# Shaping a minibinder for Immunity protein 51

The starting design is a 66-residue minibinder that lays a helix across the strands and loops of its target, Immunity protein 51 from Pseudomonadota.

Target: MSLEIESGISMNEISRALSEVGAELCVDSDGVSGNFDISNTYFVFRECDGFDGVVAEGVNVGWVVGARGAFHCPVDSLAESSDDIKRFLNFLSEEESCRFILSFEYESVYAIRDEDGLRFLKEMVG

Starting design: MIKEFRGFTIYTEYDEENRVYDIRVVSQETGETVAELSLPDPFSNEDHAENEGIYEVVLYIRKARR

The two are predicted to dock like this:
């Protein structure tokens, strides 16, 4: 699962939301990585250098991506991974005003956060 | 470490000397390299290197259609 986040967010804010889910973090000046405690989902987030917009298919938004991340879910714990990812997105949405899009391989959108709030469009399981 | 995605081949290889995953994306149509990058520690992970290769493919396709 891949996440594109609007320009203006920092690794500190992303790390806070990850920690609220429950995770072991490795924080660097360029990004953050680690694993969620419950699902063992491996995540990586990094700041973007470019002026690129959202590349995920099926959305037409105009904002610039400032951070990108990915969640690498173990196959035998997909339900737990889905719960951890949803909790992370809810914390991030509650604590920050940034817009973001969660997709699978940038081809299928699963969640959108915009001015109207966070919406889950598809389920990872079931 | 080879993945095919949307008409491109993504090559990933761990460079033990420099402690990075090297990523190269090649067009299957032209044989040309369209992207090259490296992931250093601690972000040096094969699954994530593959994800970054996928991103480069999608970005290239988007830019080519402007």

All structures and outcomes here are computed predictions, unverified by experiment.

Along the binder's helix, Tyr55 and Val58 rest against target Val55 and Tyr106, while Glu52 pairs with target Arg68. Outside the helix, Phe5 and Arg6 meet target Glu107, and Phe43 reaches from a loop to target Val44. Residues belong to the binder unless marked as the target's.

## Pro42→Tyr, His48→Phe, Tyr55→Asn

Does this mutant show higher affinity than the starting design?

Prediction: No, far lower.

The binder has no reliable placement. Small, polar asparagine may not replace the Tyr55 ring against target Val55, Arg68 and Tyr106, though any of the replacements could contribute.

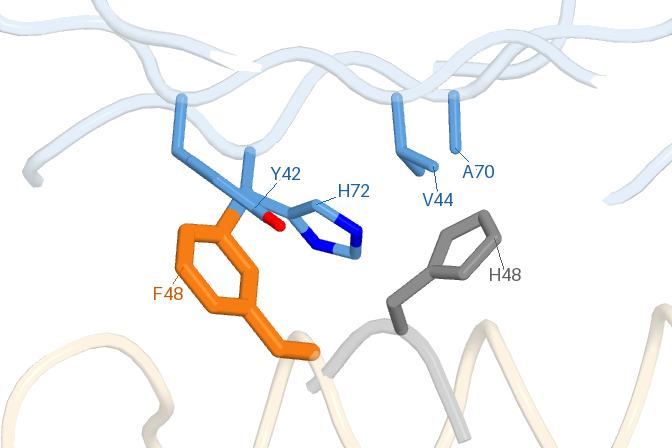
His48→Phe, old side chain gray and new orange, with target Tyr42, Val44, Ala70 and His72 in blue. The close-ups each come from a single predicted structure, whose polar contacts are dashed; some don't hold up in repeat predictions, and the text doesn't count them.

## Lys3→Arg, Asp47→Phe, Ile54→Leu

What would you expect these replacements to do to binding?

Prediction: Probably strengthen it.

Arg3 forms a salt bridge with target Glu105, which lysine only grazed. Phe47 adds contact with target Tyr42, and Leu54 with target Tyr106. Charge pairing and wider packing may both help, even though His48 leaves target His72. All three replacements carry forward.

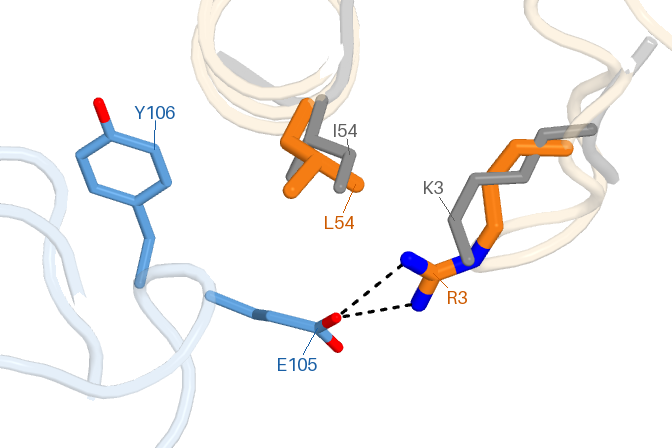
Ile54→Leu and Lys3→Arg beside target Glu105 and Tyr106.

## Phe43→Ser, Asn45→Trp, Arg62→Asn

Would these replacements help or hurt the best design so far?

Prediction: Hurt it badly.

No dependable complex emerges. Serine probably forfeits Phe43's packing against target Cys26 and Asp28, and asparagine may be too short for Arg62's hydrogen bonds to the target backbone.

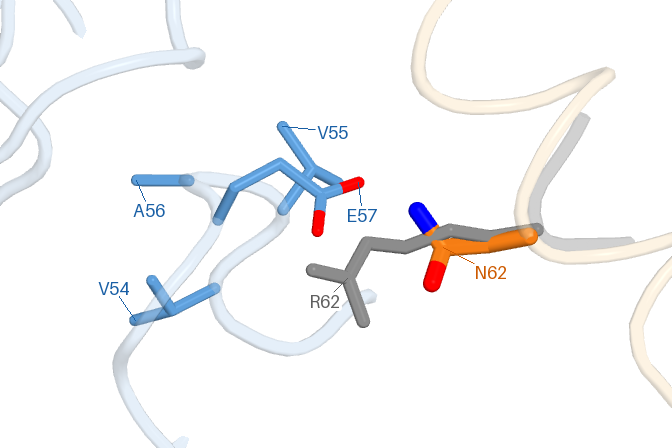
Arg62→Asn, overlaid on the earlier pose, with target Val54, Val55, Ala56 and Glu57.

## Glu52→Gln

What does Glu52→Gln do to the strength of the complex?

Prediction: Weakens it.

Glutamine has glutamate's shape without its charge, and the salt bridge to target Arg68 disappears. New hydrogen bonds from Tyr55 to target Asp52 and Arg68 do not compensate, suggesting that the negative charge itself matters.

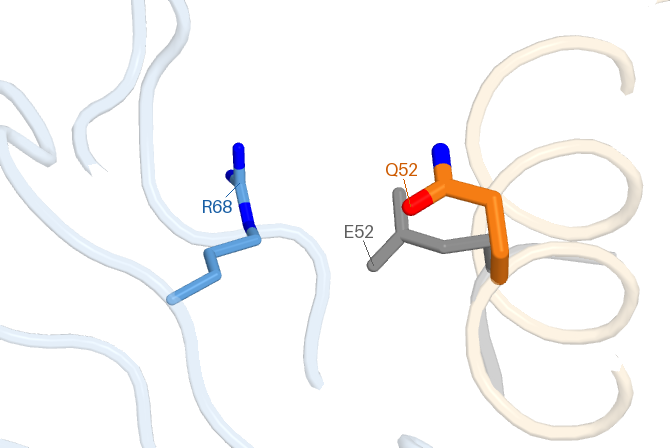
Glu52→Gln beside target Arg68.

## Phe43→Trp, Asn51→His, Arg62→Leu

Would this combination disrupt binding?

Prediction: Yes, severely.

The binder shifts, and Trp43 finds no lasting contact. His51 loses asparagine's hydrogen bonds to target Ser2 and Tyr106, while leucine cannot supply Arg62's bonds to the target backbone. Salt bridges to target Arg68 and Glu107 also break.

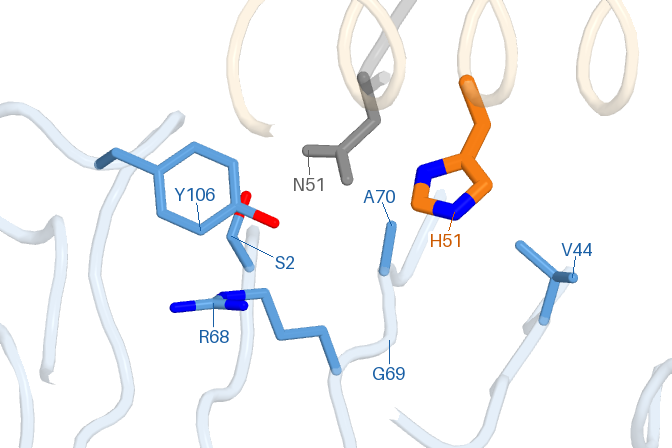
Asn51→His among target Ser2, Val44, Gly69, Ala70 and Tyr106.

## Leu59→Tyr

Does Leu59→Tyr compromise recognition of the target?

Prediction: No, recognition is about the same.

Leucine only skims target Asp52, whereas tyrosine leans on it and donates a hydrogen bond. That bond may merely replace one to water. The best design so far keeps Leu59.

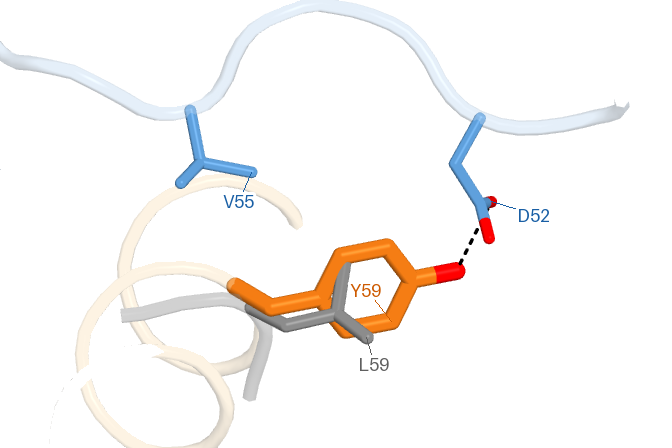
Leu59→Tyr near target Asp52 and Val55.

## Asp41→Tyr, Asn45→Trp, Tyr55→Asp

Does this mutant bind more tightly than the best design so far?

Prediction: No, much more weakly.

Its position on the target is uncertain. One plausible cause is that Asp55 removes an aromatic ring from the interface and brings negative charge near target Asp52.

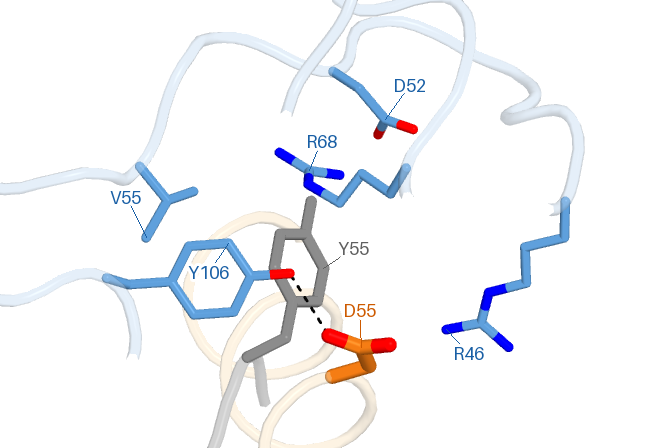
Tyr55→Asp with target Asp52, Val55, Arg68 and Tyr106.

## Arg3→Pro, Leu54→Tyr

How would you expect this pair to affect binding, if at all?

Prediction: Probably weaken it.

Tyr54 keeps leucine's partners, target Glu105 and Tyr106, but Pro3 gives up the salt bridge to that glutamate. Lacking a backbone amide hydrogen, proline may also unsettle the binder's strand.

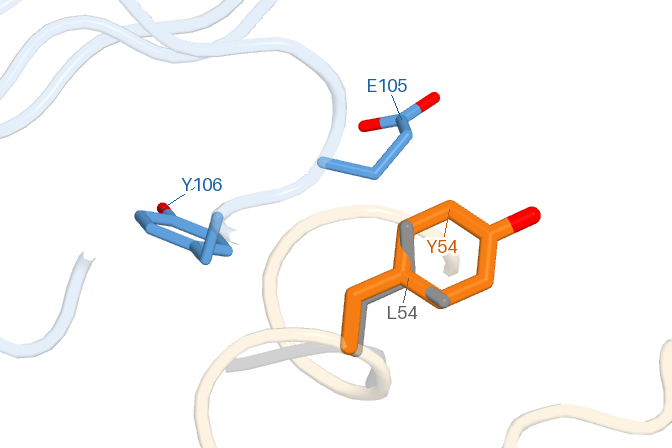
Leu54→Tyr next to target Glu105 and Tyr106.

## Glu52→Met, Tyr55→Leu

Would these helix replacements help or hurt the interaction?

Prediction: Hurt it greatly.

The mutant cannot be placed with confidence. Both original residues engage target Arg68, one by charge and one through its ring, and two neutral, nonaromatic side chains probably suit that arginine poorly.

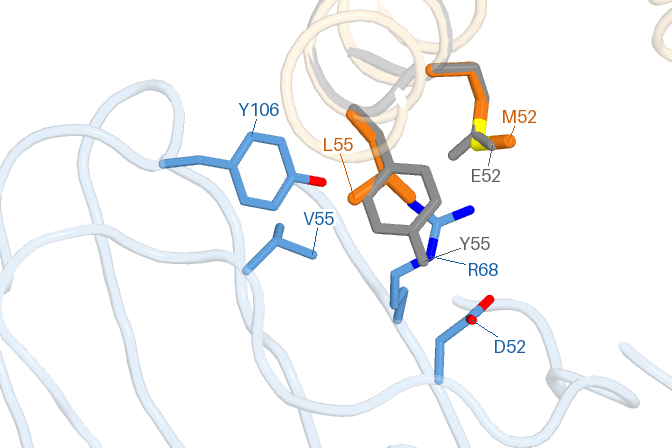
Tyr55→Leu and Glu52→Met, overlaid on the earlier pose, with target Asp52, Val55, Arg68 and Tyr106.

## Arg6→Tyr, Val58→Trp, Arg62→Met

What does this set do to the strength of the complex?

Prediction: Weakens it sharply.

No clear binding arrangement remains. The lost arginines supplied salt bridges to target Glu57 and Glu107 and hydrogen bonds to the target backbone. Tryptophan may also crowd target Val55 and Tyr106.

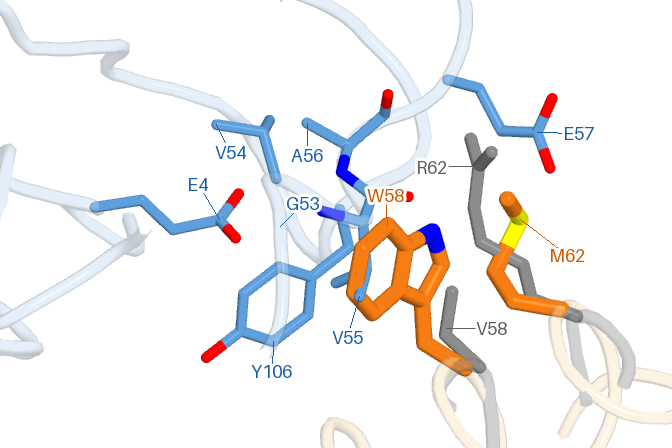
Val58→Trp and Arg62→Met, overlaid on the earlier pose, with target Val55, Ala56, Glu57 and Tyr106.

## Pro42→Ala, Phe43→Ile

Would these loop replacements disrupt binding?

Prediction: No, they enhance it.

Ile43 keeps phenylalanine's contacts, adds target Gly31 and Val32, and gains a backbone hydrogen bond to target Ser33. Ala42 hardly reaches the target, but removing proline may let the loop seat its branched neighbour better. Both replacements carry forward.

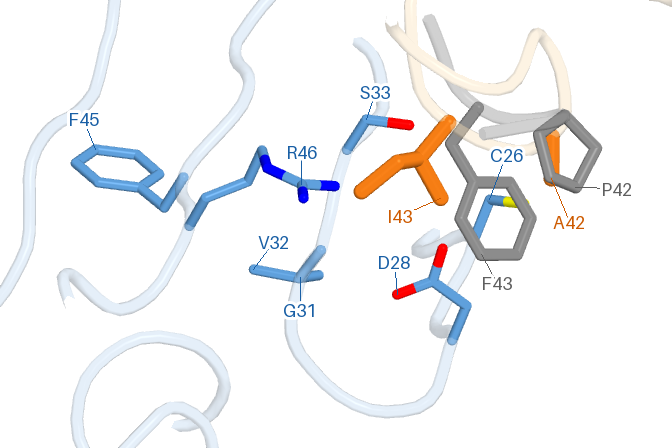
Phe43→Ile and Pro42→Ala with target Cys26, Asp28, Gly31, Val32 and Ser33.

## Arg3→Leu, Glu52→Tyr, Val58→Phe

Do these replacements compromise recognition?

Prediction: Yes, heavily.

Phe58 touches more of the target than valine did, but positions 3 and 52 lose their salt bridges to target Glu105 and Arg68, and Arg65 parts from target Glu57. Extra hydrophobic contact apparently cannot repay those losses.

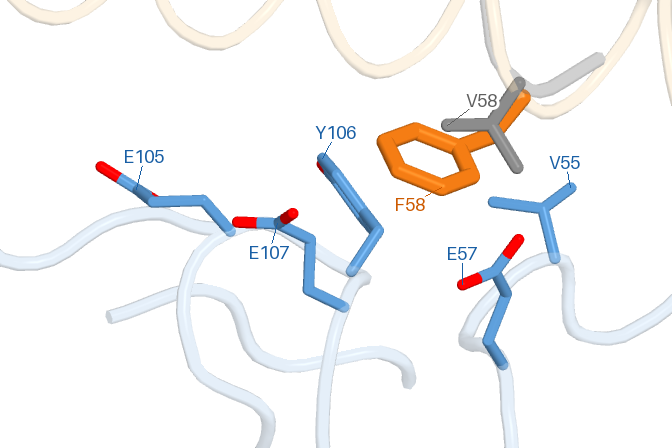
Val58→Phe among target Val55, Glu57, Tyr106 and Glu107.

## Val58→Ala

Does the Val58→Ala mutant show higher affinity than the best design so far?

Prediction: Yes, higher.

Alanine still touches target Val55 and Tyr106. Leu59 now settles against target Val55 and Arg6 against target Glu57, although Arg62 loses a hydrogen bond. The smaller side chain may let the helix fit more snugly. Ala58 carries forward.

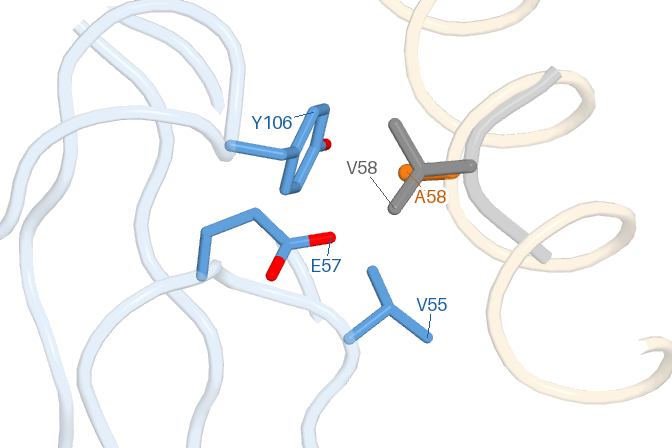
Val58→Ala beside target Val55, Glu57 and Tyr106.

## Tyr55→Arg

What would you expect Tyr55→Arg to do to binding strength?

Prediction: Probably weaken it.

Arg55 loses contact with target Val55 and puts a positive charge beside target Arg68. Repulsion is a likely cause, and the salt bridges made by the binder's Glu52 and Lys63 also vanish.

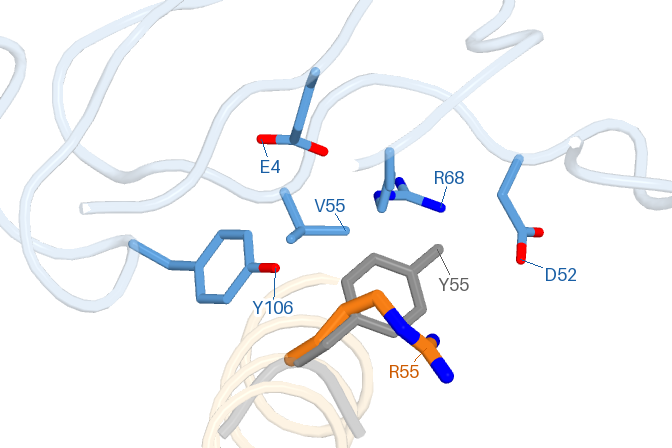
Tyr55→Arg with target Asp52, Val55, Arg68 and Tyr106.

## Tyr55→Trp

Would Tyr55→Trp help or hurt the interaction?

Prediction: Neither, really.

Tryptophan still lies against target Arg68 and Tyr106, exchanging target Val55 for target Asp52. Another large aromatic ring seems able to do tyrosine's job, and Tyr55 stays.

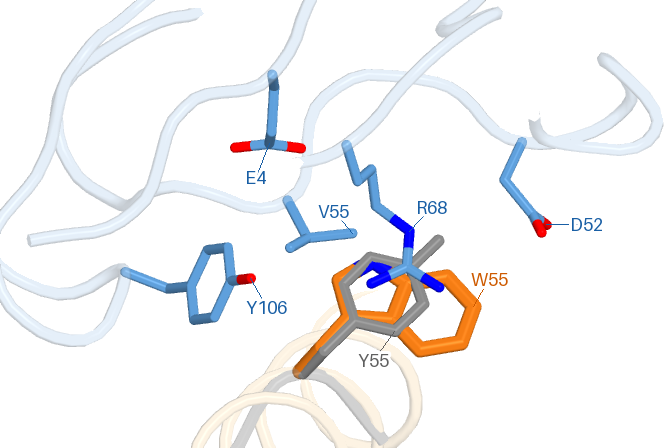
Tyr55→Trp with target Asp52, Val55, Arg68 and Tyr106.

## Phe5→Asn, Tyr55→Phe, Leu59→Ala

What does this combination do to the strength of the complex?

Prediction: Weakens it greatly.

The binder's placement becomes unreliable. Phe55 retains a ring, so the loss may owe more to shrinking Phe5, which covered target Glu105 and Glu107, or Leu59, which met target Asp52 and Val55. These effects cannot be separated here.

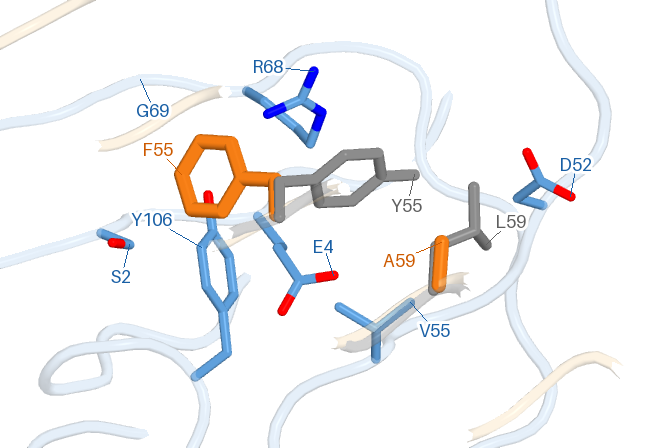
Tyr55→Phe and Leu59→Ala, overlaid on the earlier pose, with target Asp52, Val55, Arg68 and Tyr106.

## His48→Phe, Asn51→Phe

Would two phenylalanines here disrupt binding?

Prediction: Yes, badly.

Phe48 adds contact with target Ala70, but Phe51 cannot make asparagine's hydrogen bonds to target Ser2 and Tyr106. Ile43 also loses target Cys26, Asp28 and Ser33, perhaps because the added bulk displaces its loop.

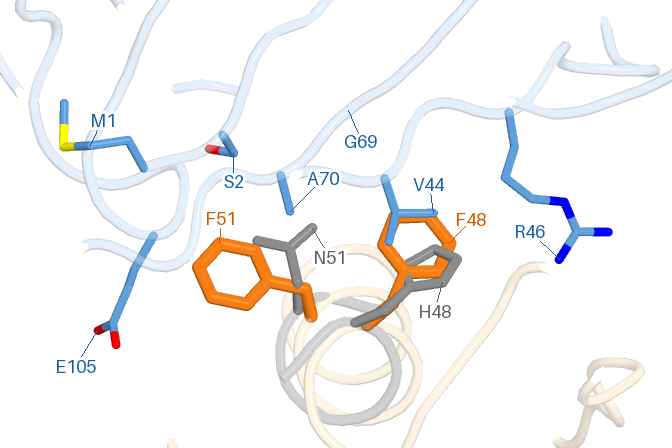
Asn51→Phe and His48→Phe near target Ser2, Val44, Arg46 and Ala70.

## Arg6→Pro, Phe47→Ala, His48→Phe

Does this set compromise recognition of the target?

Prediction: Yes, severely.

Pro6 gives up the salt bridges to target Glu57 and Glu107, and Ile43 loses its backbone hydrogen bonds. Ala47 still touches target His72 and Phe48 spreads onto target Gly69 and Ala70, but the polar losses seem to dominate.

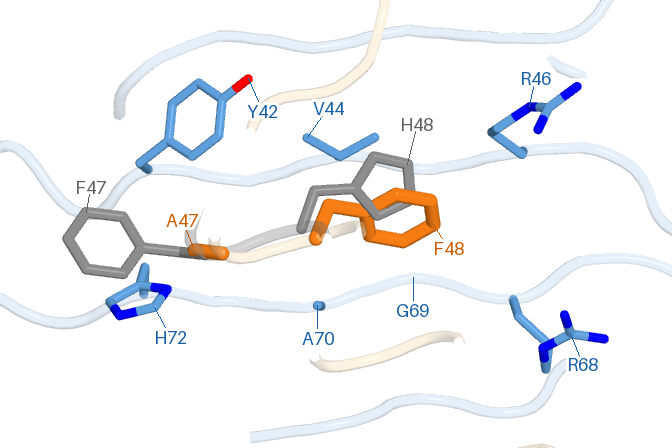
His48→Phe and Phe47→Ala with target Val44, Arg46, Gly69, Ala70 and His72.

## What this target wants from a binder

The best design overall is the Val58→Ala mutant, which also carries Lys3→Arg, Pro42→Ala, Phe43→Ile, Asp47→Phe and Ile54→Leu. It is predicted to bind far better than the start, with a confidently modelled interface.

Final design: MIREFRGFTIYTEYDEENRVYDIRVVSQETGETVAELSLPDAISNEFHAENEGLYEVALYIRKARR

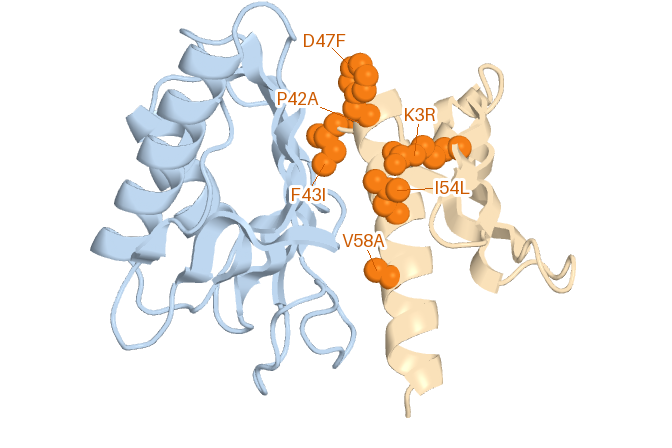
The final complex, target pale blue and binder pale orange, with side chains that differ from the start as orange spheres.

The predictions favor a helix fitted closely to target Val55 and Tyr106, with a large aromatic at binder position 55 and little alanine at 58. They also favor a negative charge at 52, facing target Arg68. Single replacements support each of these preferences.

Evidence from combined replacements is less direct. It favors arginines at 3 and 6 for the target's glutamates, hydrogen bonding from Asn51 and Arg62, and hydrophobic contact from Phe5, Phe47 and Leu54. In the loop, Ala42 with Ile43 combines close packing with backbone hydrogen bonds.

The predictions argue against positive charge at 55 or a neutral residue at 52 and, more tentatively, against bulk at 51 or 58 and proline at 3 or 6. Mutants that trade salt bridges or hydrogen bonds for extra hydrophobic contact are repeatedly predicted to bind more weakly.